Biochemist: The target is a PRC-barrel domain-containing protein from Erythrobacteraceae, with this sequence: MKIAKLAVAAAILAATPALANEQVVAGATVYGPQGNQVGTIVSVENGQAVLDTGKHKVPLGVEMYGQGETGPTITVTKDQLNGLVDAQLAEATAKRDAALTVGAEAMAADHAALGTILEIDGDNVIIARGGDETNKVTLLRGHFDATDHGLMARLTNAQIDAALAAQAQ

The starting minibinder is: SRAEREAALAERLFRRMMELIDSESDAEFLRKAAELEALLRELEARAGELSETERRMIRFYRAVFDMVVAEWRARNQ

This is the structural model for those sequences.
Amino acid sequence: MKIAKLAVAAAILAATPALANEQVVAGATVYGPQGNQVGTIVSVENGQAVLDTGKHKVPLGVEMYGQGETGPTITVTKDQLNGLVDAQLAEATAKRDAALTVGAEAMAADHAALGTILEIDGDNVIIARGGDETNKVTLLRGHFDATDHGLMARLTNAQIDAALAAQAQ
Amino acid sequence: SRAEREAALAERLFRRMMELIDSESDAEFLRKAAELEALLRELEARAGELSETERRMIRFYRAVFDMVVAEWRARNQ
């Protein structure tokens, strides 16, 4: 499950990568600047250590961790790290929700047209497929992303067809 | 003091990053990104004069900055 999008690809190639921090291992508790716990490392693979703050699982390059007296350290508190991740997720959600408007055109995951949004009722998004108000489908806000081509559903038209056929039985 | 300088840098970088993420327009994002990158470049150029704590802060915020910009480009390309 990818809840957080904070990735540290550029930091993996530090100038002195040979100085490995042996404290950065799965199960290690990570401490912040004031010595408070930030979270626990759940895995270390391909130069990335995934830090579980309790709220988010954040992949950070192993070079982001310092050596501490009792375990690896990072330069932010738990609240700061969670705040950065929360802000990034909120921005993505705001962009998606701003694009979800009555009359907007949406594409399906197969890159073909899905239809036109007729109504939004809470999390429910009602769509006229092919612009045909007699051919409706209801999806959730979470089934969409705002992309550079506009709204895109995470389902193909074939998947939607299959789901509708199953419901008719 | 060193402790005060480190705390001030940490607060400054955190605030600038949150403001960048919270940008309300593409123009605002690009302006704030250019400003924050210039600050990061200045700090990186002086890394030999900074404490280890400050150097690690800069490295952390450079990584977050690069990810934020990459995600913005993906949504606007």

Structural biologist: Every structure and binding effect discussed here is a computed prediction, not a measurement.

Biochemist: With the starting design as the reference, the first mutant has F to L at position 60. What happens?

Structural biologist: The binder's F60, in helix 3, rests against the target's M64, V76 and L84. Leucine is predicted to diminish binding, so the reference stays. The mutant cannot be placed reliably on the target; perhaps the smaller side chain underfills this hydrophobic patch.

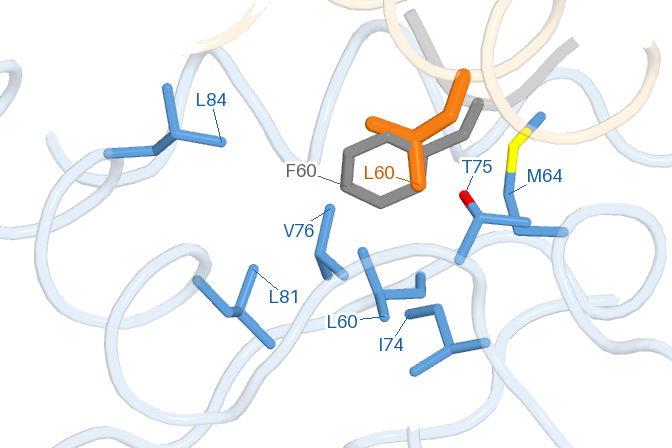
F to L at position 60 near target M64, V76 and L84, with the old side chain gray, the new one orange and target residues blue. Only one of the repeated predictions is pictured each time, with dashes for its possible hydrogen bonds; some don't hold up in repeat predictions, and the text doesn't count them.

Biochemist: What about I to T at position 21?

Structural biologist: I21, in the binder's helix 1, lies against target A87 and Q88. Predicted affinity decreases, and the mutation is dropped. The binding arrangement becomes uncertain, but threonine plausibly offers too little nonpolar surface to the target's helix.

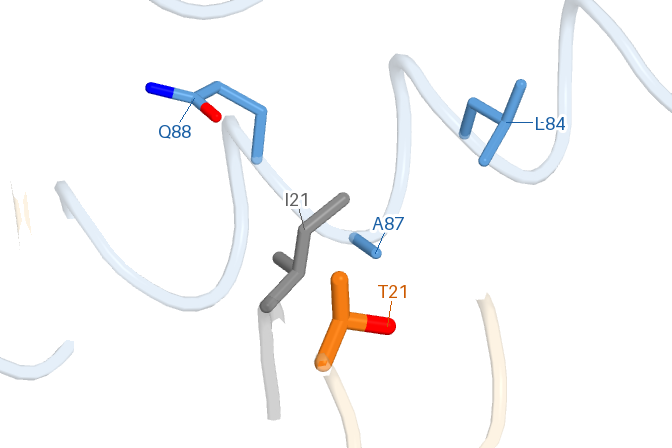
I to T at position 21, with target L84, A87 and Q88.

Biochemist: And M to T at position 67?

Structural biologist: This helix 3 methionine contacts K5 and L6 near the target's N-terminus. Predicted binding is greatly reduced, so methionine stays. No dependable model of the complex emerges. Threonine is shorter and less suited to helices, and either could matter.

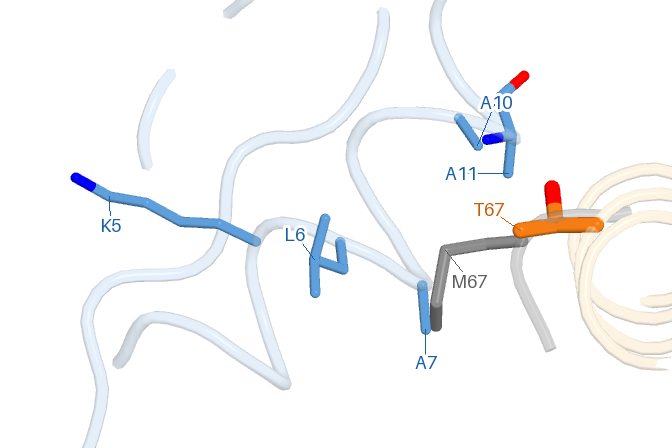
M to T at position 67, with target K5, L6 and their neighbors.

Biochemist: How does D to S at position 66 fare?

Structural biologist: D66, also in helix 3, has no lasting contact with the target. Predicted binding is essentially unchanged, as is the reference. Serine makes no consistent contact either, which probably explains the tolerance, although the binder's M67 now reaches target Q88.

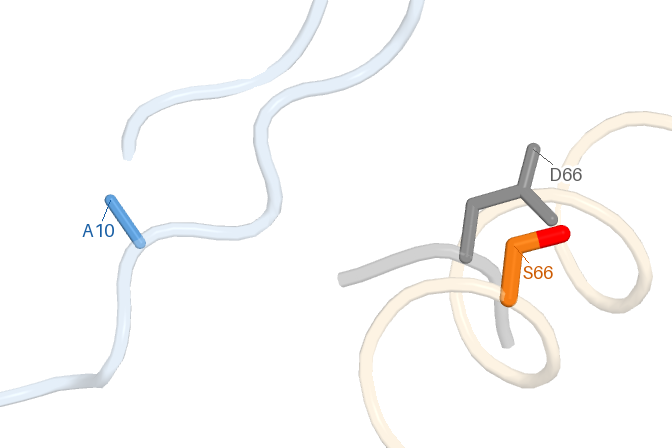
D to S at position 66, with target A10.

Biochemist: What does R to K at position 56 do?

Structural biologist: From helix 3, R56 leans on target G66 and T75 and hydrogen-bonds to T73. The mutation is predicted to diminish binding sharply and is discarded. The mutant's placement is unreliable. Lysine keeps the charge, so arginine's reach and its flat, hydrogen-bonding guanidinium group may be what counts.

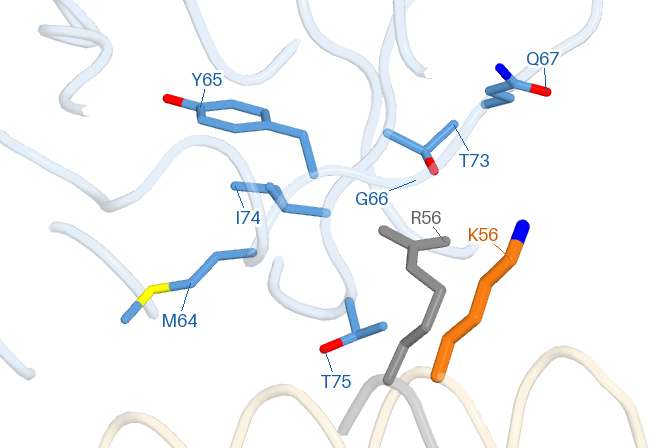
R to K at position 56, with target G66, T73 and T75.

Biochemist: What about F to I at position 60?

Structural biologist: This replaces the ring that meets target M64, V76 and L84. Predicted affinity decreases steeply, and F60 remains. With no trustworthy pose, I can only infer that a compact, branched side chain, like leucine before it, cannot cover the same surface.

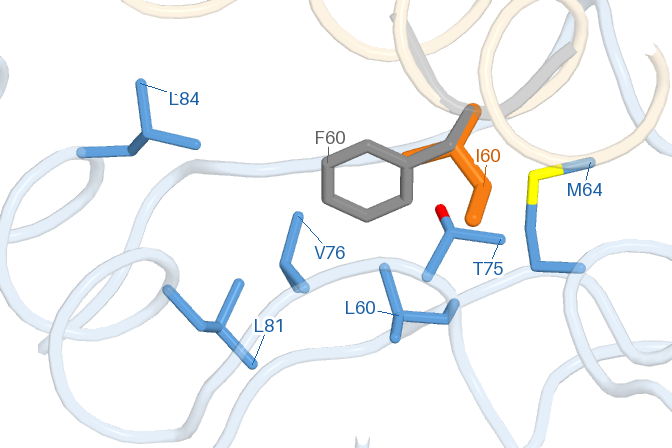
F to I at position 60, laid onto the earlier design's pose, with target M64, V76 and L84.

Biochemist: Next is E to R at position 71.

Structural biologist: E71, late in helix 3, hydrogen-bonds to target Q88. Predicted binding is improved, and this mutant becomes the reference. The arginine only grazes Q88, so direct contacts don't explain the gain. A positive charge may be more comfortable near the target's E91.

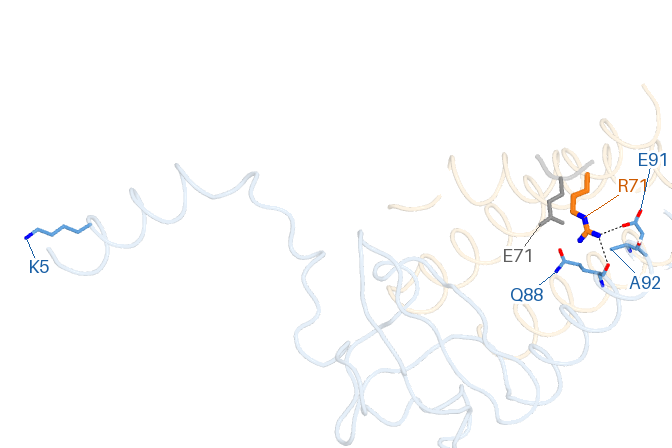
E to R at position 71, with target Q88 and E91.

Biochemist: With R71 in place, what about M to Y at position 57?

Structural biologist: The binder's M57, in helix 3, sits against target T75. Tyrosine is predicted to diminish binding severely and is not kept. How this mutant would dock is unclear; its large, rigid ring may not fit beside T75.

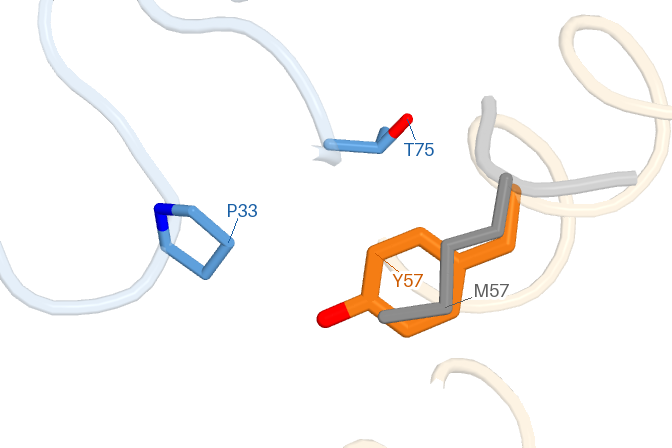
M to Y at position 57, with target P33 and T75.

Biochemist: And R to V at position 56?

Structural biologist: That removes the arginine touching target G66, T73 and T75. Predicted binding is reduced, so we keep R56. Valine just brushes target M64, Y65, G66 and T75, and the hydrogen bond to T73 is gone, a likely cause. Elsewhere, binder F60 picks up target I74 and binder A63 meets target M64, while binder Y61 loses target V76.

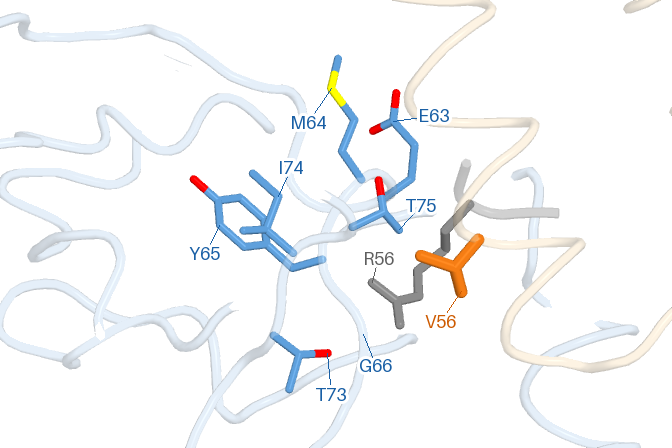
R to V at position 56, with target M64, Y65, G66, T73 and T75.

Biochemist: What happens with F to M at position 60?

Structural biologist: Again the starting point is phenylalanine against target M64, V76 and L84. There is a large decrease in predicted affinity, and the reference holds. The modelled complex is too uncertain to read. Since leucine, isoleucine and methionine all fall short, the patch seems to need the ring's breadth as well as hydrophobicity.

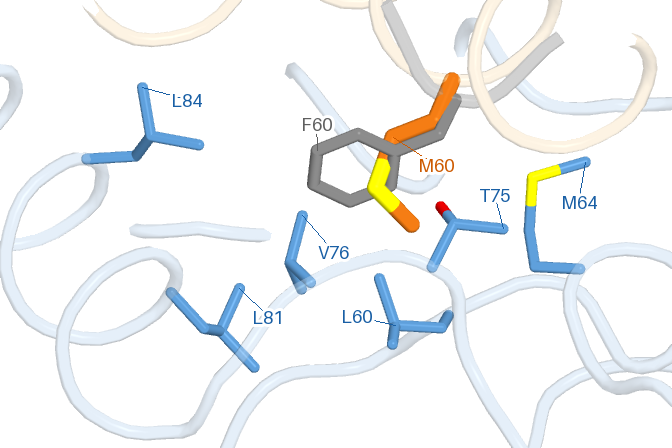
F to M at position 60, with target M64, V76 and L84.

Biochemist: How about R to K at position 56, now alongside R71?

Structural biologist: In this reference, R56 still contacts target G66 and T75 and hydrogen-bonds to T73. Predicted binding is much reduced once more, and lysine is rejected. There is again no convincing pose. Even valine costs less, so charge alone apparently cannot stand in for arginine.

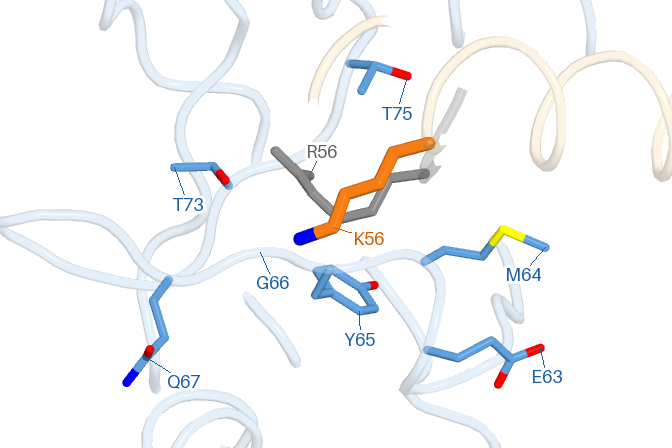
R to K at position 56, with target M64, G66, T73 and T75.

Biochemist: What about F to L at position 14?

Structural biologist: F14, in the binder's helix 1, covers target Q80 and L84. The mutation is predicted to diminish binding and is set aside. The mutant's position on the target is doubtful. Leucine may lose some of the ring's contact while offering nothing in exchange.

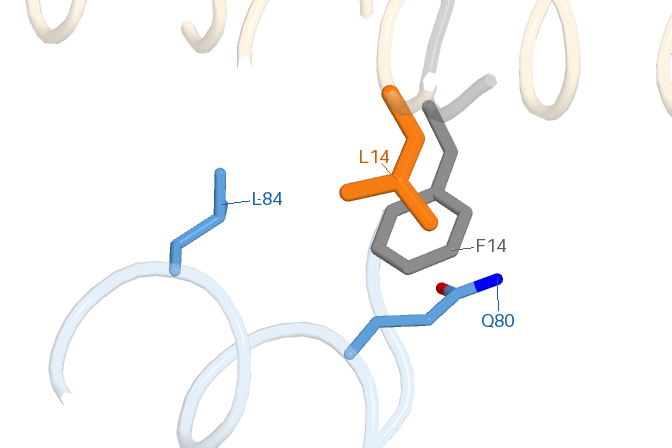
F to L at position 14, with target Q80 and L84.

Biochemist: And M to I at position 57?

Structural biologist: The methionine's partner is target T75. Isoleucine is predicted to boost binding greatly, giving us a new reference. It still sits against T75, while the neighboring binder R56 gains a hydrogen bond to the backbone of target T73 and leaves G66. A compact side chain may seat this end of the helix more snugly than flexible methionine or bulky tyrosine.

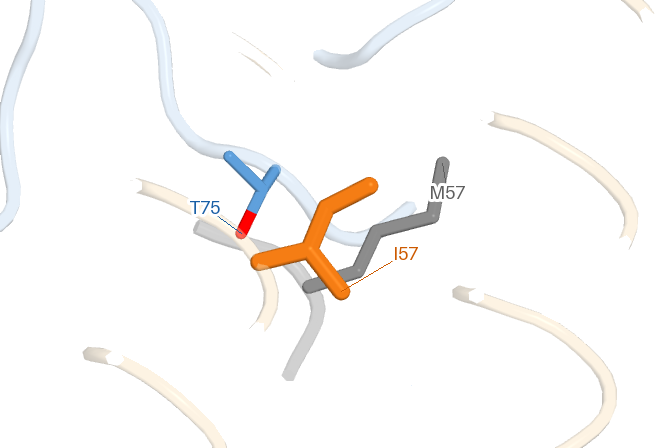
M to I at position 57, with target T75.

Biochemist: On top of I57 and R71, what does F to Q at position 14 do?

Structural biologist: Here too, F14 lies over target Q80 and L84. Predicted affinity increases, and the reference takes on Q14. Glutamine retains those contacts and adds a hydrogen bond to the Q80 backbone, which leucine's side chain cannot make and which may explain the difference. Binder F60 also gains target L81, and binder V64 gains target L84.

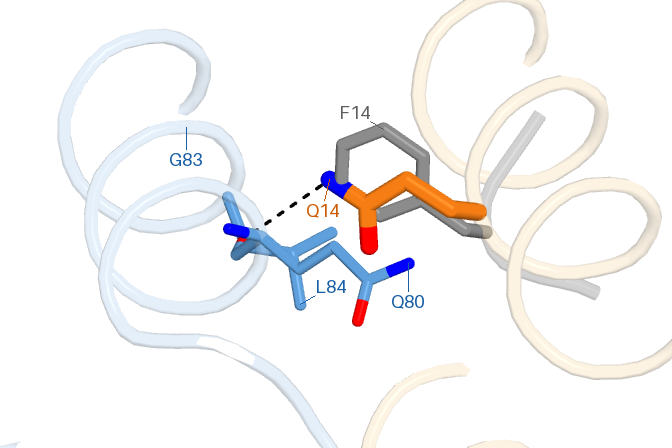
F to Q at position 14, with target Q80, G83 and L84.

Biochemist: What about E to W at position 11?

Structural biologist: In the reference, E11 in helix 1 hydrogen-bonds to target Q80. Predicted binding is reduced, so glutamate stays. Tryptophan rests on Q80 without that bond, and binder F60 loses target L81. Added bulk seems a poor trade for the polar interaction.

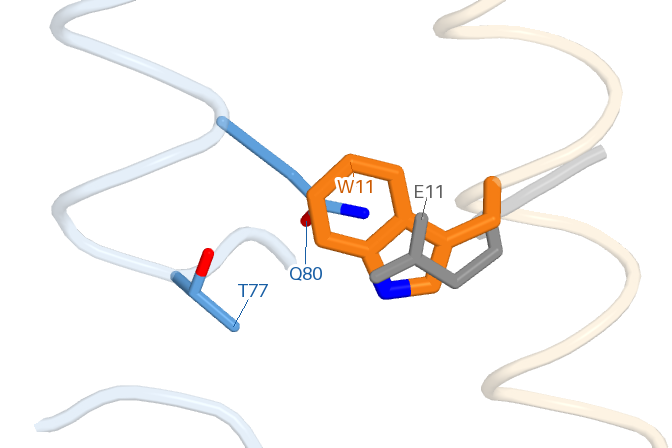
E to W at position 11, with target T77 and Q80.

Biochemist: And A to E at position 27?

Structural biologist: A27, in the binder's helix 2, makes no persistent target contact. Predicted affinity hardly moves, and the mutation is not adopted. Glutamate finds no partner either, presumably because the position lies away from the interface.

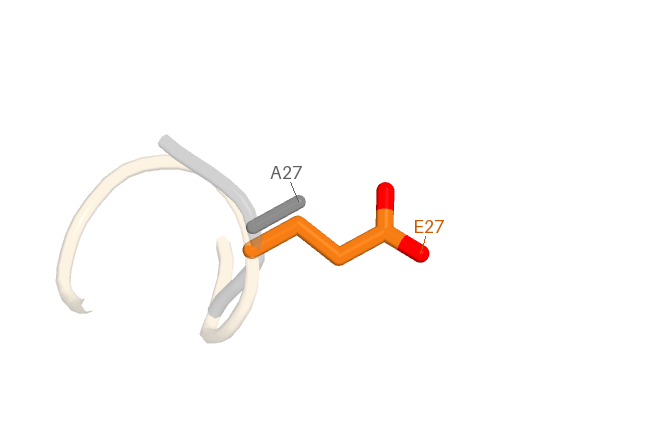
A to E at position 27, with no target residue close enough to be drawn.

Biochemist: How does A to V at position 10 fare?

Structural biologist: A10, in helix 1, lightly touches target T75 and Q80. Predicted binding is about the same, so the reference stands. Valine skims those residues and target V76, probably too lightly to matter.

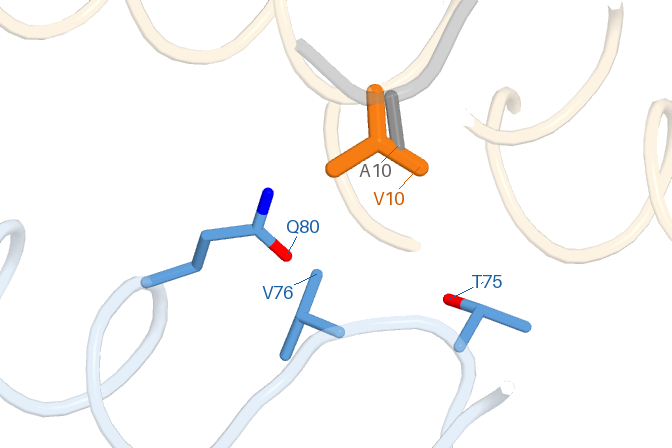
A to V at position 10, with target T75, V76 and Q80.

Biochemist: Which design is best overall?

Structural biologist: The one combining E to R at position 71, M to I at position 57 and F to Q at position 14. Its predicted binding is greatly improved over the start, and its interface is modelled with confidence. Its sequence is: SRAEREAALAERLQRRMMELIDSESDAEFLRKAAELEALLRELEARAGELSETERRIIRFYRAVFDMVVARWRARNQ

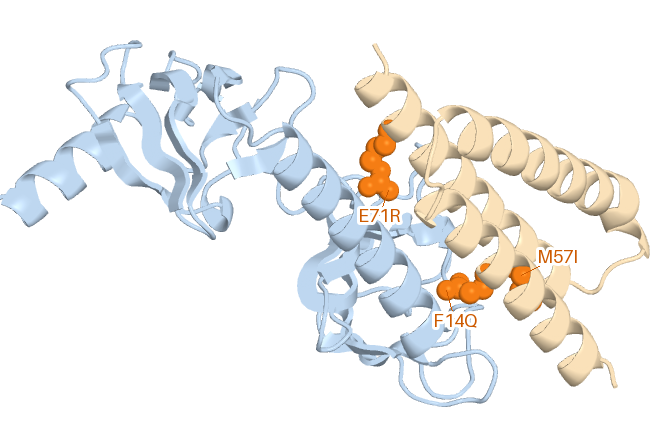
The whole final complex, with the target pale blue, the binder pale orange and the side chains that differ from the start as orange spheres.

Biochemist: So what does this target want from a binder?

Structural biologist: The predictions favor a hydrophobic center with polar edges, presented by helices 1 and 3. Binder F60 supplies a broad ring to target M64, V76, L81 and L84. Around it, binder M17, M18 and I21 cover the target helix from G83 to Q88, binder Y61 meets target V76, and binder V64 meets target L84. Of those surrounding positions only 21 is tested, and isoleucine is preferred to threonine.

At one edge, the models favor arginine at binder position 56, hydrogen-bonding to target T73 and the M64 backbone, with compact isoleucine at 57 against target T75. Binder E11 and Q14 provide hydrogen bonds to target Q80. At the far end, positive side chains appear to suit: in the final model, binder R71 hydrogen-bonds to target Q88 and binder R75 forms a salt bridge with target E91.

The predictions argue against aliphatic replacements at binder position 60, lysine or valine at 56, tyrosine at 57, leucine at 14 and tryptophan at 11. They also disfavor threonine at 67, although M67 is not among the final model's contacts. The mutations tried at 10, 27 and 66 make little predicted difference.